The starting design is a nanobody of 113 residues, and it has no well-defined seat on its target, the cell division protein ZipA from a Xanthomonadales bacterium. All structures and outcomes here are computed predictions, with nothing measured in an assay.

Target sequence: MGYEKIVTLFIHAKDGQQFDWYMINTAAEKVGLEFGKDNIFHRYNGFGDDKQLIFLVANMLKPGVFQPDLRTTGLVFIMTLPATMPALDMWDTMFPVGERMAELLGGKLTDENHHIFSRQRIASMREEMREFDHQHHS

Starting nanobody: EVQLVESGGGVVQPGGSLRLSCVASRINIRFTLMAWYRQTPGNQRDWLATIFFFGGTNYADSVKGRFTVSRDNAKNTVYLQMNSLRPEDTALYYCRDSMRGYWGQGTLVTVSS

Predicted complex (target, then binder):
Amino acid sequence: MGYEKIVTLFIHAKDGQQFDWYMINTAAEKVGLEFGKDNIFHRYNGFGDDKQLIFLVANMLKPGVFQPDLRTTGLVFIMTLPATMPALDMWDTMFPVGERMAELLGGKLTDENHHIFSRQRIASMREEMREFDHQHHS
Amino acid sequence: EVQLVESGGGVVQPGGSLRLSCVASRINIRFTLMAWYRQTPGNQRDWLATIFFFGGTNYADSVKGRFTVSRDNAKNTVYLQMNSLRPEDTALYYCRDSMRGYWGQGTLVTVSS
């Protein structure tokens, strides 16, 4: 029996700022996210009936969704493991999207403890993903 | 194989209540995004409620204030408490693992006098 894991990234608005729906939706479109009927964004790999979910993007504030009059101070990116594709591949998709989206929004990309990603932390995360894949490849 | 099994559907009078259950096998619900949908004949499945792994919940306007989604991680079960039921709530109700795209078989709720 393998273990399950949730991997998250956060984008925080800088002090005194907020993201509105237009900013969020524009950034999401530029990085290839799709807005779903459940009012959150999805990132897929593949096309049509064979596409597979890589990660979700939700609102940090209750109720966790987006709507046209929304303003928020943060976003959360979520991928769950195991999945149908390697964890490292999923991370290597999610993290650069997180970085680009934070740049587009003028926000700060952090881990769940509100710490920015140092080079060391990024390397540690990639190694953790590689180890997860090794343990689930056997 | 991942399985989602709904139960708790039945016939109830308007104003009544039902609690639906969704028992998951081969996935751990605390590590995913679980949702409830419903479907009437000839229509697409309508999203009703989502419970996030971090405990947040979200509801469609049509059921907000009447329906409550919850979970029991120890039983690997998601619930939908449905109060103040109306005839228009008659539908086949599905739970879903939204991260992996799995659906349950559905449980029928009929609200009639």
């Amino acid at each position: 029996m393998g273990y399950e894991k949730i991997v998250t990234l956060f984008i925080h608005a800088k002090d005194g700022q907020q993201f509105d729906w237009y900013m969020i939706n524009t950034a999401a479109e530029k990085v290839g996210l799709e807005f779903g009927k459940d009012n959150i964004f999805h990132r897929y790999n593949g096309f049509g009936d064979d596409k597979q979910l890589i990660f979700l993007v939700a609102n940090m504030l209750k109720p966790g969704v987006f709507q046209p009059d929304l303003r928020t101070t943060g976003l959360v990116f979520i991928m769950t493991l195991p999945a149908t594709m390697p964890a490292l591949d999923m991370w290597d998709t999610m993290f650069p999207v997180g970085e680009r989206m934070a740049e587009l929004l003028g926000g700060k990309l952090t881990d769940e403890n509100h710490h920015i990603f140092s080079r060391q932390r990024i390397a540690s995360m990639r190694e953790e993903m590689r180890e997860f894949d090794h343990q689930h490849h056997s | 194989e991942v399985q989602l099994v709904e139960s708790g559907g039945g016939v109830v009078q308007p104003g009544g209540s039902l609690r639906l259950s969704c028992v998951a096998s081969r996935i751990n619900i605390r590590f995913t995004l679980m949702a409830w949908y419903r479907q009437t004949p000839g229509n697409q499945r309508d999203w009703l409620a989502t419970i996030f792994f971090f405990g947040g919940t979200n509801y469609a306007d049509s059921v907000k204030g009447r329906f409550t989604v919850s979970r029991d991680n120890a039983k690997n079960t998601v619930y939908l408490q449905m109060n103040s039921l109306r005839p228009e709530d008659t539908a086949l109700y599905y739970c879903r693992d939204s991260m992996r795209g799995y659906w349950g078989q559905g449980t029928l709720v009929t609200v009639s006098s």

Numbering runs sequentially along each chain, without an antibody scheme. Every mutation is in the nanobody, and each variant is built on and compared with the current lead, initially the starting design.

Is the Ser98→Gln variant better, worse or tied? Prediction: Tied. This CDR3 side chain grows longer and stays polar, but neither design settles into a reliable pose, so there are no contacts to compare. Serine stays.

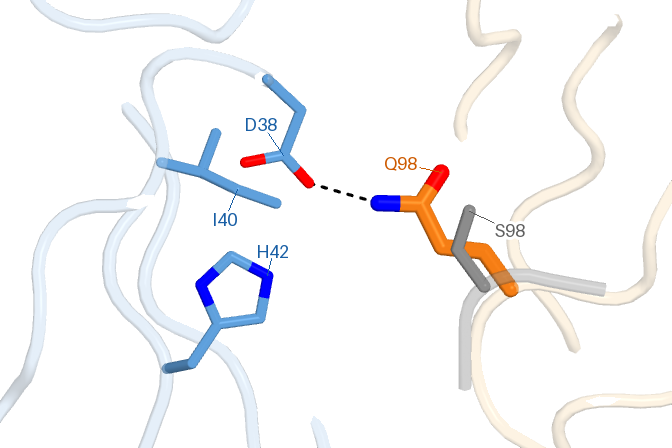
Ser98→Gln near the target's Asp38, Ile40 and His42, with the old side chain gray, the new one orange and target residues blue. Only one of the repeated predictions is pictured each time, with dashes for its possible hydrogen bonds; the text counts only contacts that most of the models share.

Could Thr57→Ser weaken the interaction? Prediction: Unlikely; it should stay similar. Removing a methyl group in CDR2 leaves the pose as uncertain as before, and threonine is kept.

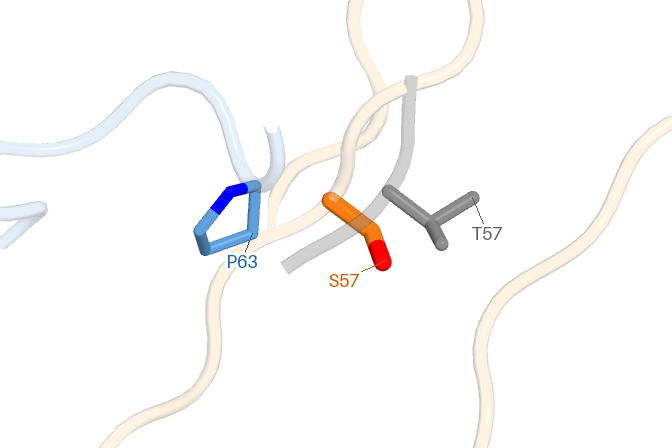
Thr57→Ser beside the target's Pro63.

Is Phe31→Glu positive, negative or null for affinity? Prediction: Negative, most likely. A charge replaces an aromatic ring in CDR1. Losing hydrophobic surface may be the cost, but neither design is placed firmly enough to tell.

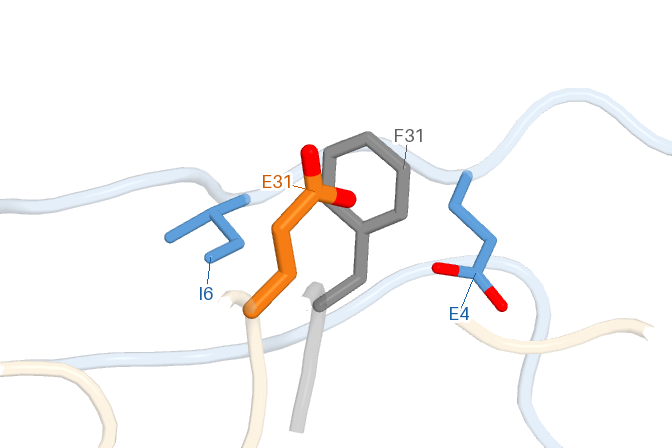
Phe31→Glu near the target's Glu4 and Ile6.

Better, worse or a tie for Asn58→Gly? Prediction: Better. A pose emerges, with this CDR2 glycine grazing the target's Pro63 and Val65. Having no side chain may let it approach that loop closely. This variant becomes the current lead.

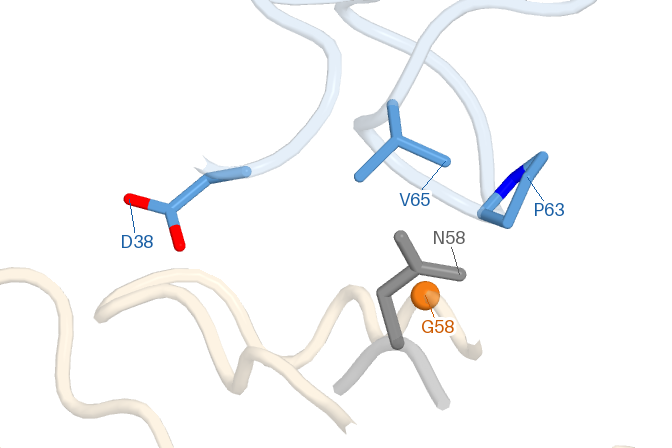
Asn58→Gly with the target's Asp38, Pro63 and Val65.

Could Asn28→His + Phe52→Gln weaken binding? Prediction: Yes, it likely does. In the current lead, the backbone of Asn28 in CDR1 hydrogen-bonds to the target's Glu4, and Phe52 in CDR2 rests against the target's Ile40, Ala58, Gly64 and Val65. The variant loses its defined pose. A polar amide seems ill suited to that greasy patch, though either mutation could be responsible.

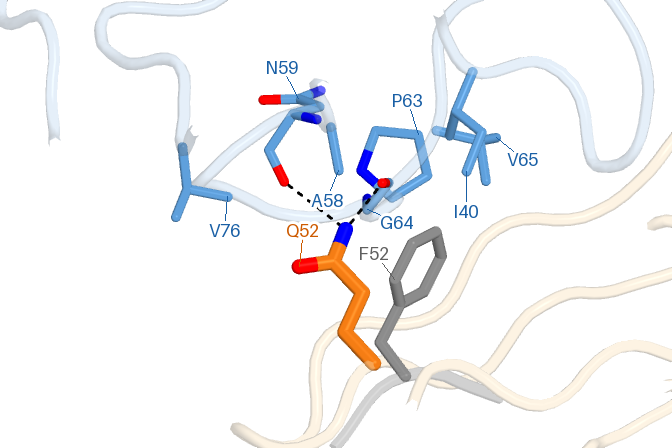
Phe52→Gln among the target's Ile40, Ala58, Gly64 and Val65.

How would you rate Phe53→Leu for affinity? Prediction: Negative, most likely. Phe53 in CDR2 lies against Ile6 and Ile78 on the target's strands, and with leucine the pose becomes uncertain. Hydrophobicity alone seems insufficient; the broad ring may be needed to span both residues.

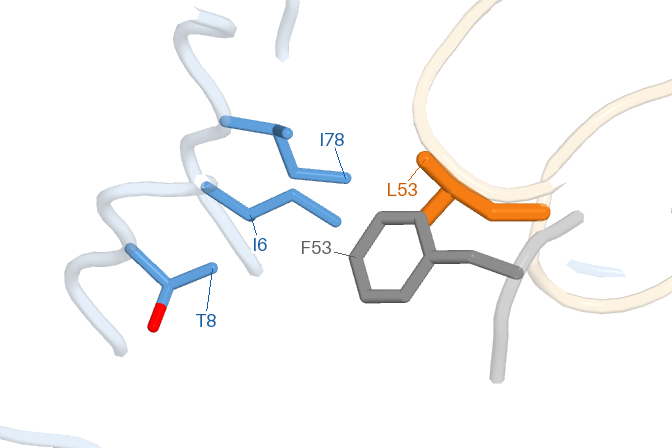
Phe53→Leu with the target's Ile6, Thr8 and Ile78.

Which tag fits Phe52→Ile + Gly58→Arg: better, worse or tie? Prediction: Worse. The ring against the target's Ile40 and Val65 gives way to a branched chain, while a long, charged side chain arrives where glycine skims the target's Pro63. No dependable pose remains, and the two effects cannot be separated.

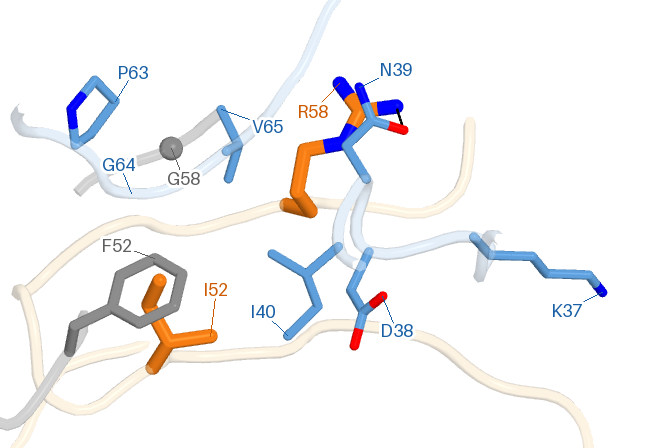
Phe52→Ile + Gly58→Arg near the target's Asp38, Ile40, Pro63 and Val65.

Might Gly58→Met loosen the interaction? Prediction: Yes, it likely weakens it. Glycine's light touch on the target's Pro63 and Val65 gives way to an unsettled pose. Methionine is flexible and uncharged, which suggests that the trouble is bulk.

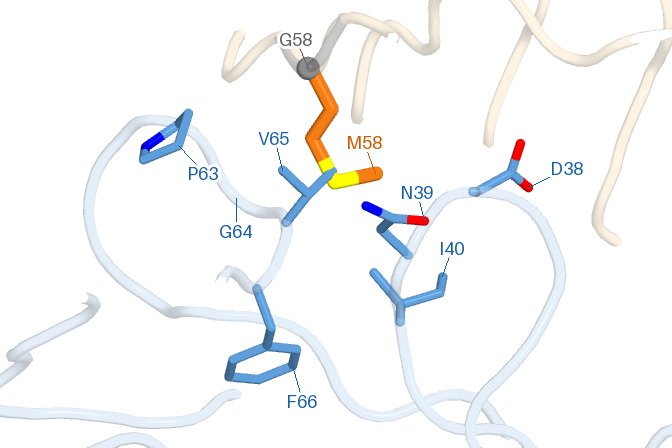
Gly58→Met, laid onto the earlier design's pose, near the target's Pro63, Gly64 and Val65.

Positive, negative or null for Phe31→Leu + Gly56→Asn? Prediction: Positive, most likely. Leu31 keeps the ring's contacts with the target's Glu4 and Ile6 and adds its Tyr3, though a backbone hydrogen bond to the target's Thr80 goes. In CDR2, where Gly56 only brushed the target's Pro63, asparagine hydrogen-bonds to the target backbone at Met60. The nanobody's Phe54 also gains the target's Val76. Neither mutation can be credited alone, and both enter the current lead.

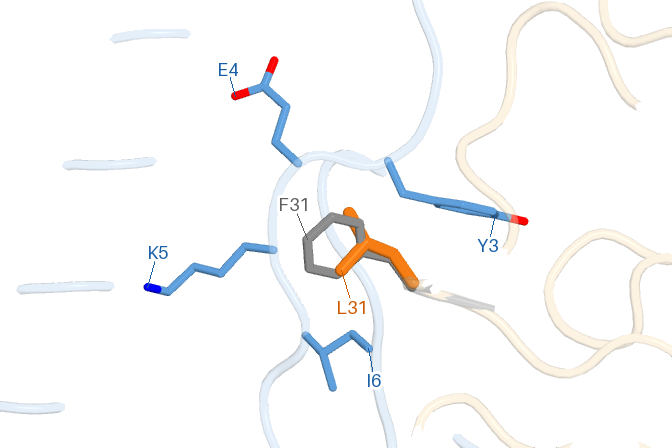
Phe31→Leu with the target's Tyr3, Glu4 and Ile6.

Does Leu31→Phe + Phe53→Leu come out better, worse or tied? Prediction: Much worse. Leu31 had been against the target's Tyr3, Glu4 and Ile6, and Phe53 against its Ile6, Thr8 and Ile78. Exchanging them preserves composition but forfeits the pose. Phe53→Leu already fared poorly alone, so it is a suspect, though position 31 may contribute.

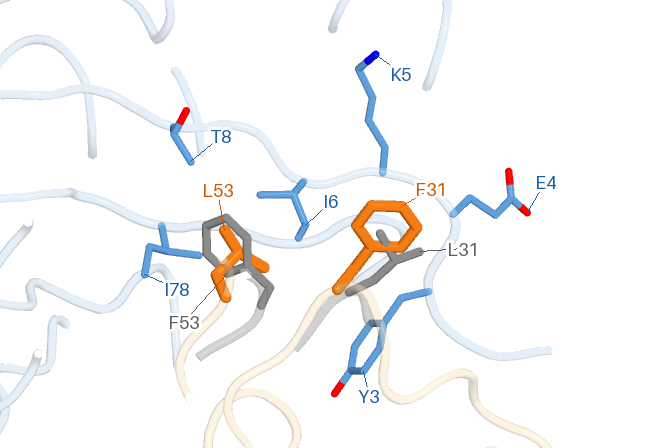
Leu31→Phe + Phe53→Leu, laid onto the earlier design's pose, with the target's Tyr3, Ile6, Thr8 and Ile78.

Could Met99→Leu weaken the interaction? Prediction: Yes, and probably by a lot. Met99 in CDR3 nestles among the target's Tyr3, Leu56, Ile78, Met79 and Thr80. With leucine, the nanobody cannot be placed reliably. The shorter, branched chain may lack the reach or shape for this site.

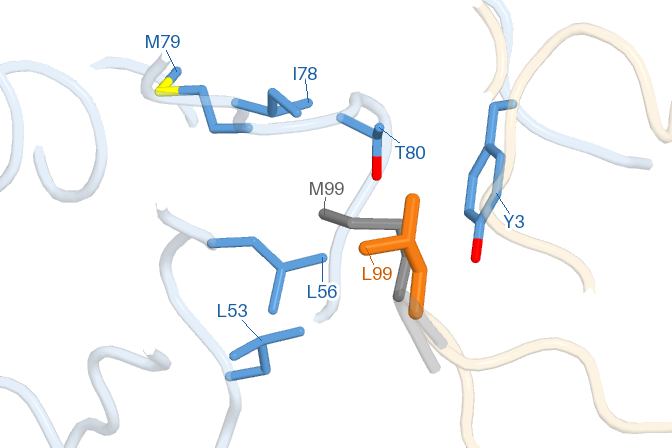
Met99→Leu among the target's Tyr3, Leu56, Ile78, Met79 and Thr80.

How does Phe52→Tyr rate for affinity? Prediction: Strongly negative, most likely. Phe52 sits against the target's Ala58, Gly64 and Val65, and one added hydroxyl unsettles the whole pose. The site may offer neither room nor a hydrogen-bonding partner for it.

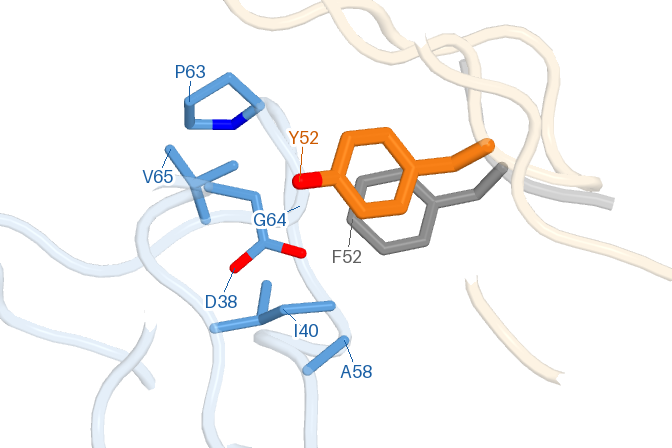
Phe52→Tyr near the target's Ile40, Ala58, Gly64 and Val65.

Would you tag Met99→Phe better, worse or tied? Prediction: Better. The ring keeps all of methionine's contacts and also reaches the target's Leu53, apparently filling a site that leucine could not. Elsewhere, the nanobody's Thr50 and Asn56 gain hydrogen bonds to the target backbone at Asp38 and Leu61, respectively. Its Phe52 regains the target's Ile40, while its Phe53 leaves the target's Thr8. Phe99 joins the current lead.

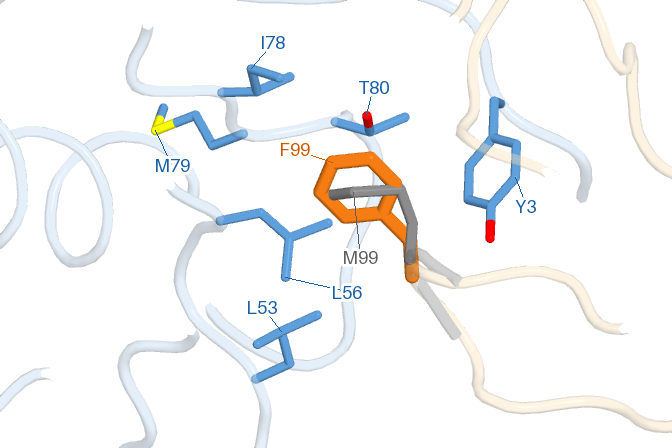
Met99→Phe with the target's Tyr3, Leu53, Leu56 and Ile78.

Could Thr57→Val + Asp97→Tyr cost binding strength? Prediction: Unlikely; it should stay similar. Valine grazes the target's Pro63 just as threonine does. In CDR3, Asp97 lies against the target's Tyr3 and hydrogen-bonds to it, whereas tyrosine only brushes the target's Thr80. The nanobody's Ile27 and Leu31 also lose that Tyr3, and Leu31 loses a backbone hydrogen bond to the target's Thr80. These contacts may be dispensable, or their loss offset in ways not evident. Neither mutation is kept.

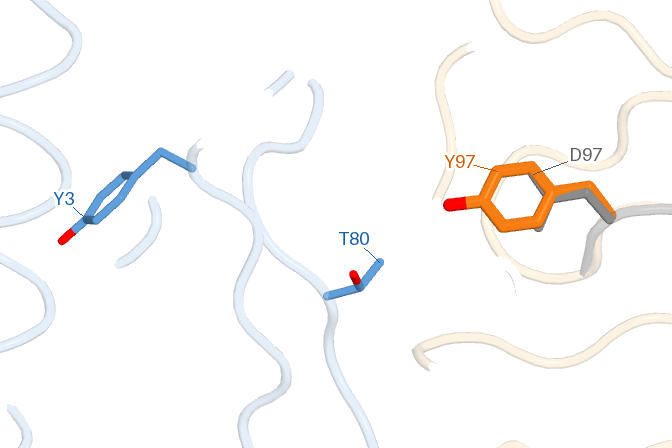
Asp97→Tyr with the target's Tyr3 and Thr80.

On the present lead, is Gly58→Met positive, negative or null? Prediction: Strongly negative, most likely. Gly58 now shares a backbone-to-backbone hydrogen bond with the target's Pro63, and methionine again leaves the pose undefined. The gains elsewhere do not seem to have made room here.

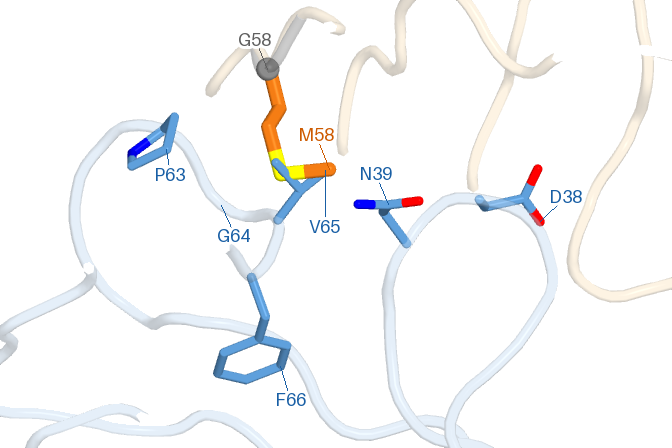
Gly58→Met, laid onto the earlier design's pose, beside the target's Pro63, Val65 and Phe66.

Is Ser98→Ile better, worse or a tie? Prediction: Better. Serine's hydrogen bond to the target's Asp38 is traded for glancing contacts with its Asp38, Leu53 and Leu56. The backbone of the nanobody's Asn28 gains a hydrogen bond to the target's Glu4. Meanwhile, the nanobody's Ile27 and Leu31 leave the target's Tyr3, and Leu31 loses its backbone bond to the target's Thr80. A greasy side chain near two leucines may help, but such light contacts do not fully explain the gain. Ile98 is carried forward.

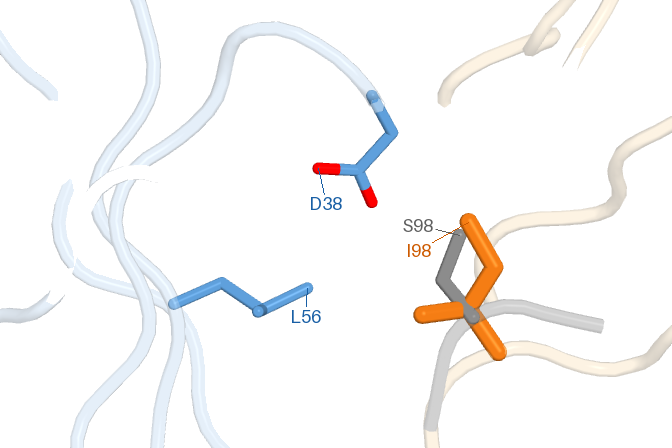
Ser98→Ile with the target's Asp38 and Leu56.

Could Gly58→Ala weaken the interaction? Prediction: Yes, it likely weakens it greatly. Where glycine skims the target's Pro63 and Val65, alanine presses against that Val65, and the nanobody's Phe54 loses the target's Val76. Even one methyl group may push CDR2 out of position, or the backbone may need a shape that favors glycine.

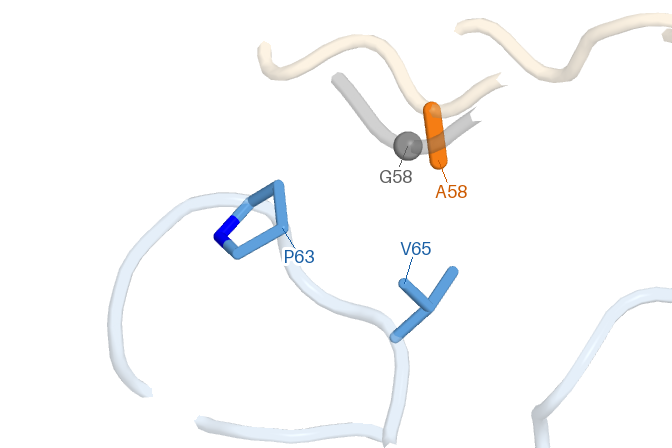
Gly58→Ala beside the target's Pro63 and Val65.

What rating does Leu33→Val get for affinity? Prediction: Positive, most likely. This CDR1 position shifts its contact from the target's Ile78 to its Leu56. The nanobody's Ile98 now also rests against that Leu56, and its Phe53 recovers the target's Thr8. The smaller side chain may let its neighbors settle closer, and it is kept.

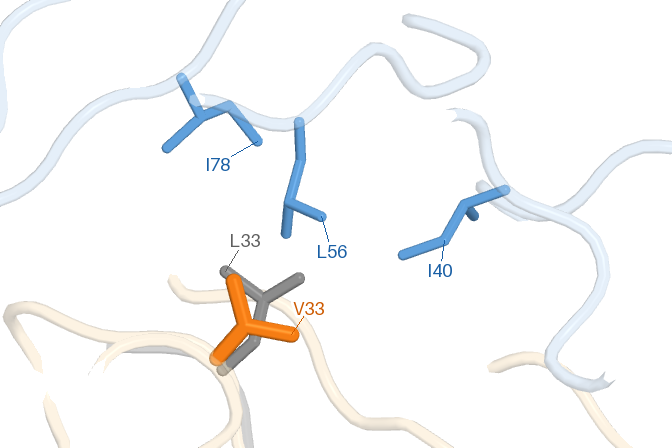
Leu33→Val with the target's Ile40, Leu56 and Ile78.

That variant is the best overall, carrying Phe31→Leu + Leu33→Val + Gly56→Asn + Asn58→Gly + Ser98→Ile + Met99→Phe. It is predicted to bind far better than the start, with a confidently modelled interface.

Final nanobody: EVQLVESGGGVVQPGGSLRLSCVASRINIRLTVMAWYRQTPGNQRDWLATIFFFGNTGYADSVKGRFTVSRDNAKNTVYLQMNSLRPEDTALYYCRDIFRGYWGQGTLVTVSS

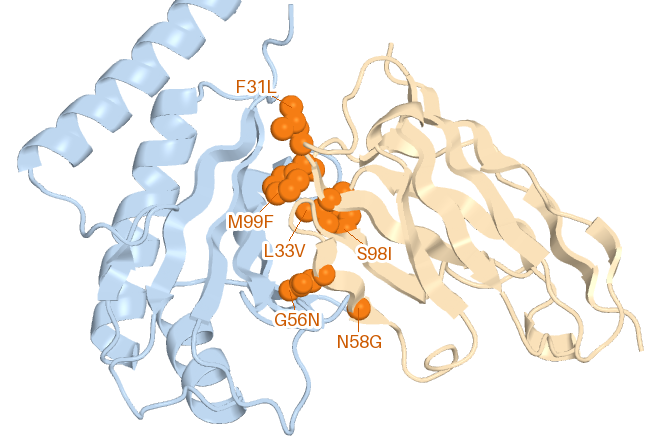
The whole final complex, with the target pale blue, the nanobody pale orange and side chains that differ from the start as orange spheres.

So what does this ZipA want from a binder? The predictions favor hydrophobic side chains shaped to its strands, led by three phenylalanines. The nanobody's Phe52 covers the target's Ile40, Ala58, Gly64 and Val65; Phe53 spans the target's Ile6, Thr8 and Ile78; and Phe99 meets the target's Leu53, Phe55, Leu56 and Ile78 through Thr80. Around them, the nanobody's Val33 and Ile98 share the target's Leu56, and its Leu31 lies against the target's Glu4 and Ile6. Its Phe54 and framework Trp47, never varied, meet the target's Val76 and Val65, respectively.

The modelled hydrogen bonds often involve backbone. They link the nanobody's Asn28, Asn56, Thr57 and Arg100 to the target's Glu4, Leu61, Pro63 and Thr80, respectively. In the nanobody, the predictions argue against glutamate at 31, a hydroxyl on the ring at 52, and leucine at 53 or 99. At 58, beside the target's Pro63 and Val65, they favor glycine over every side chain tried.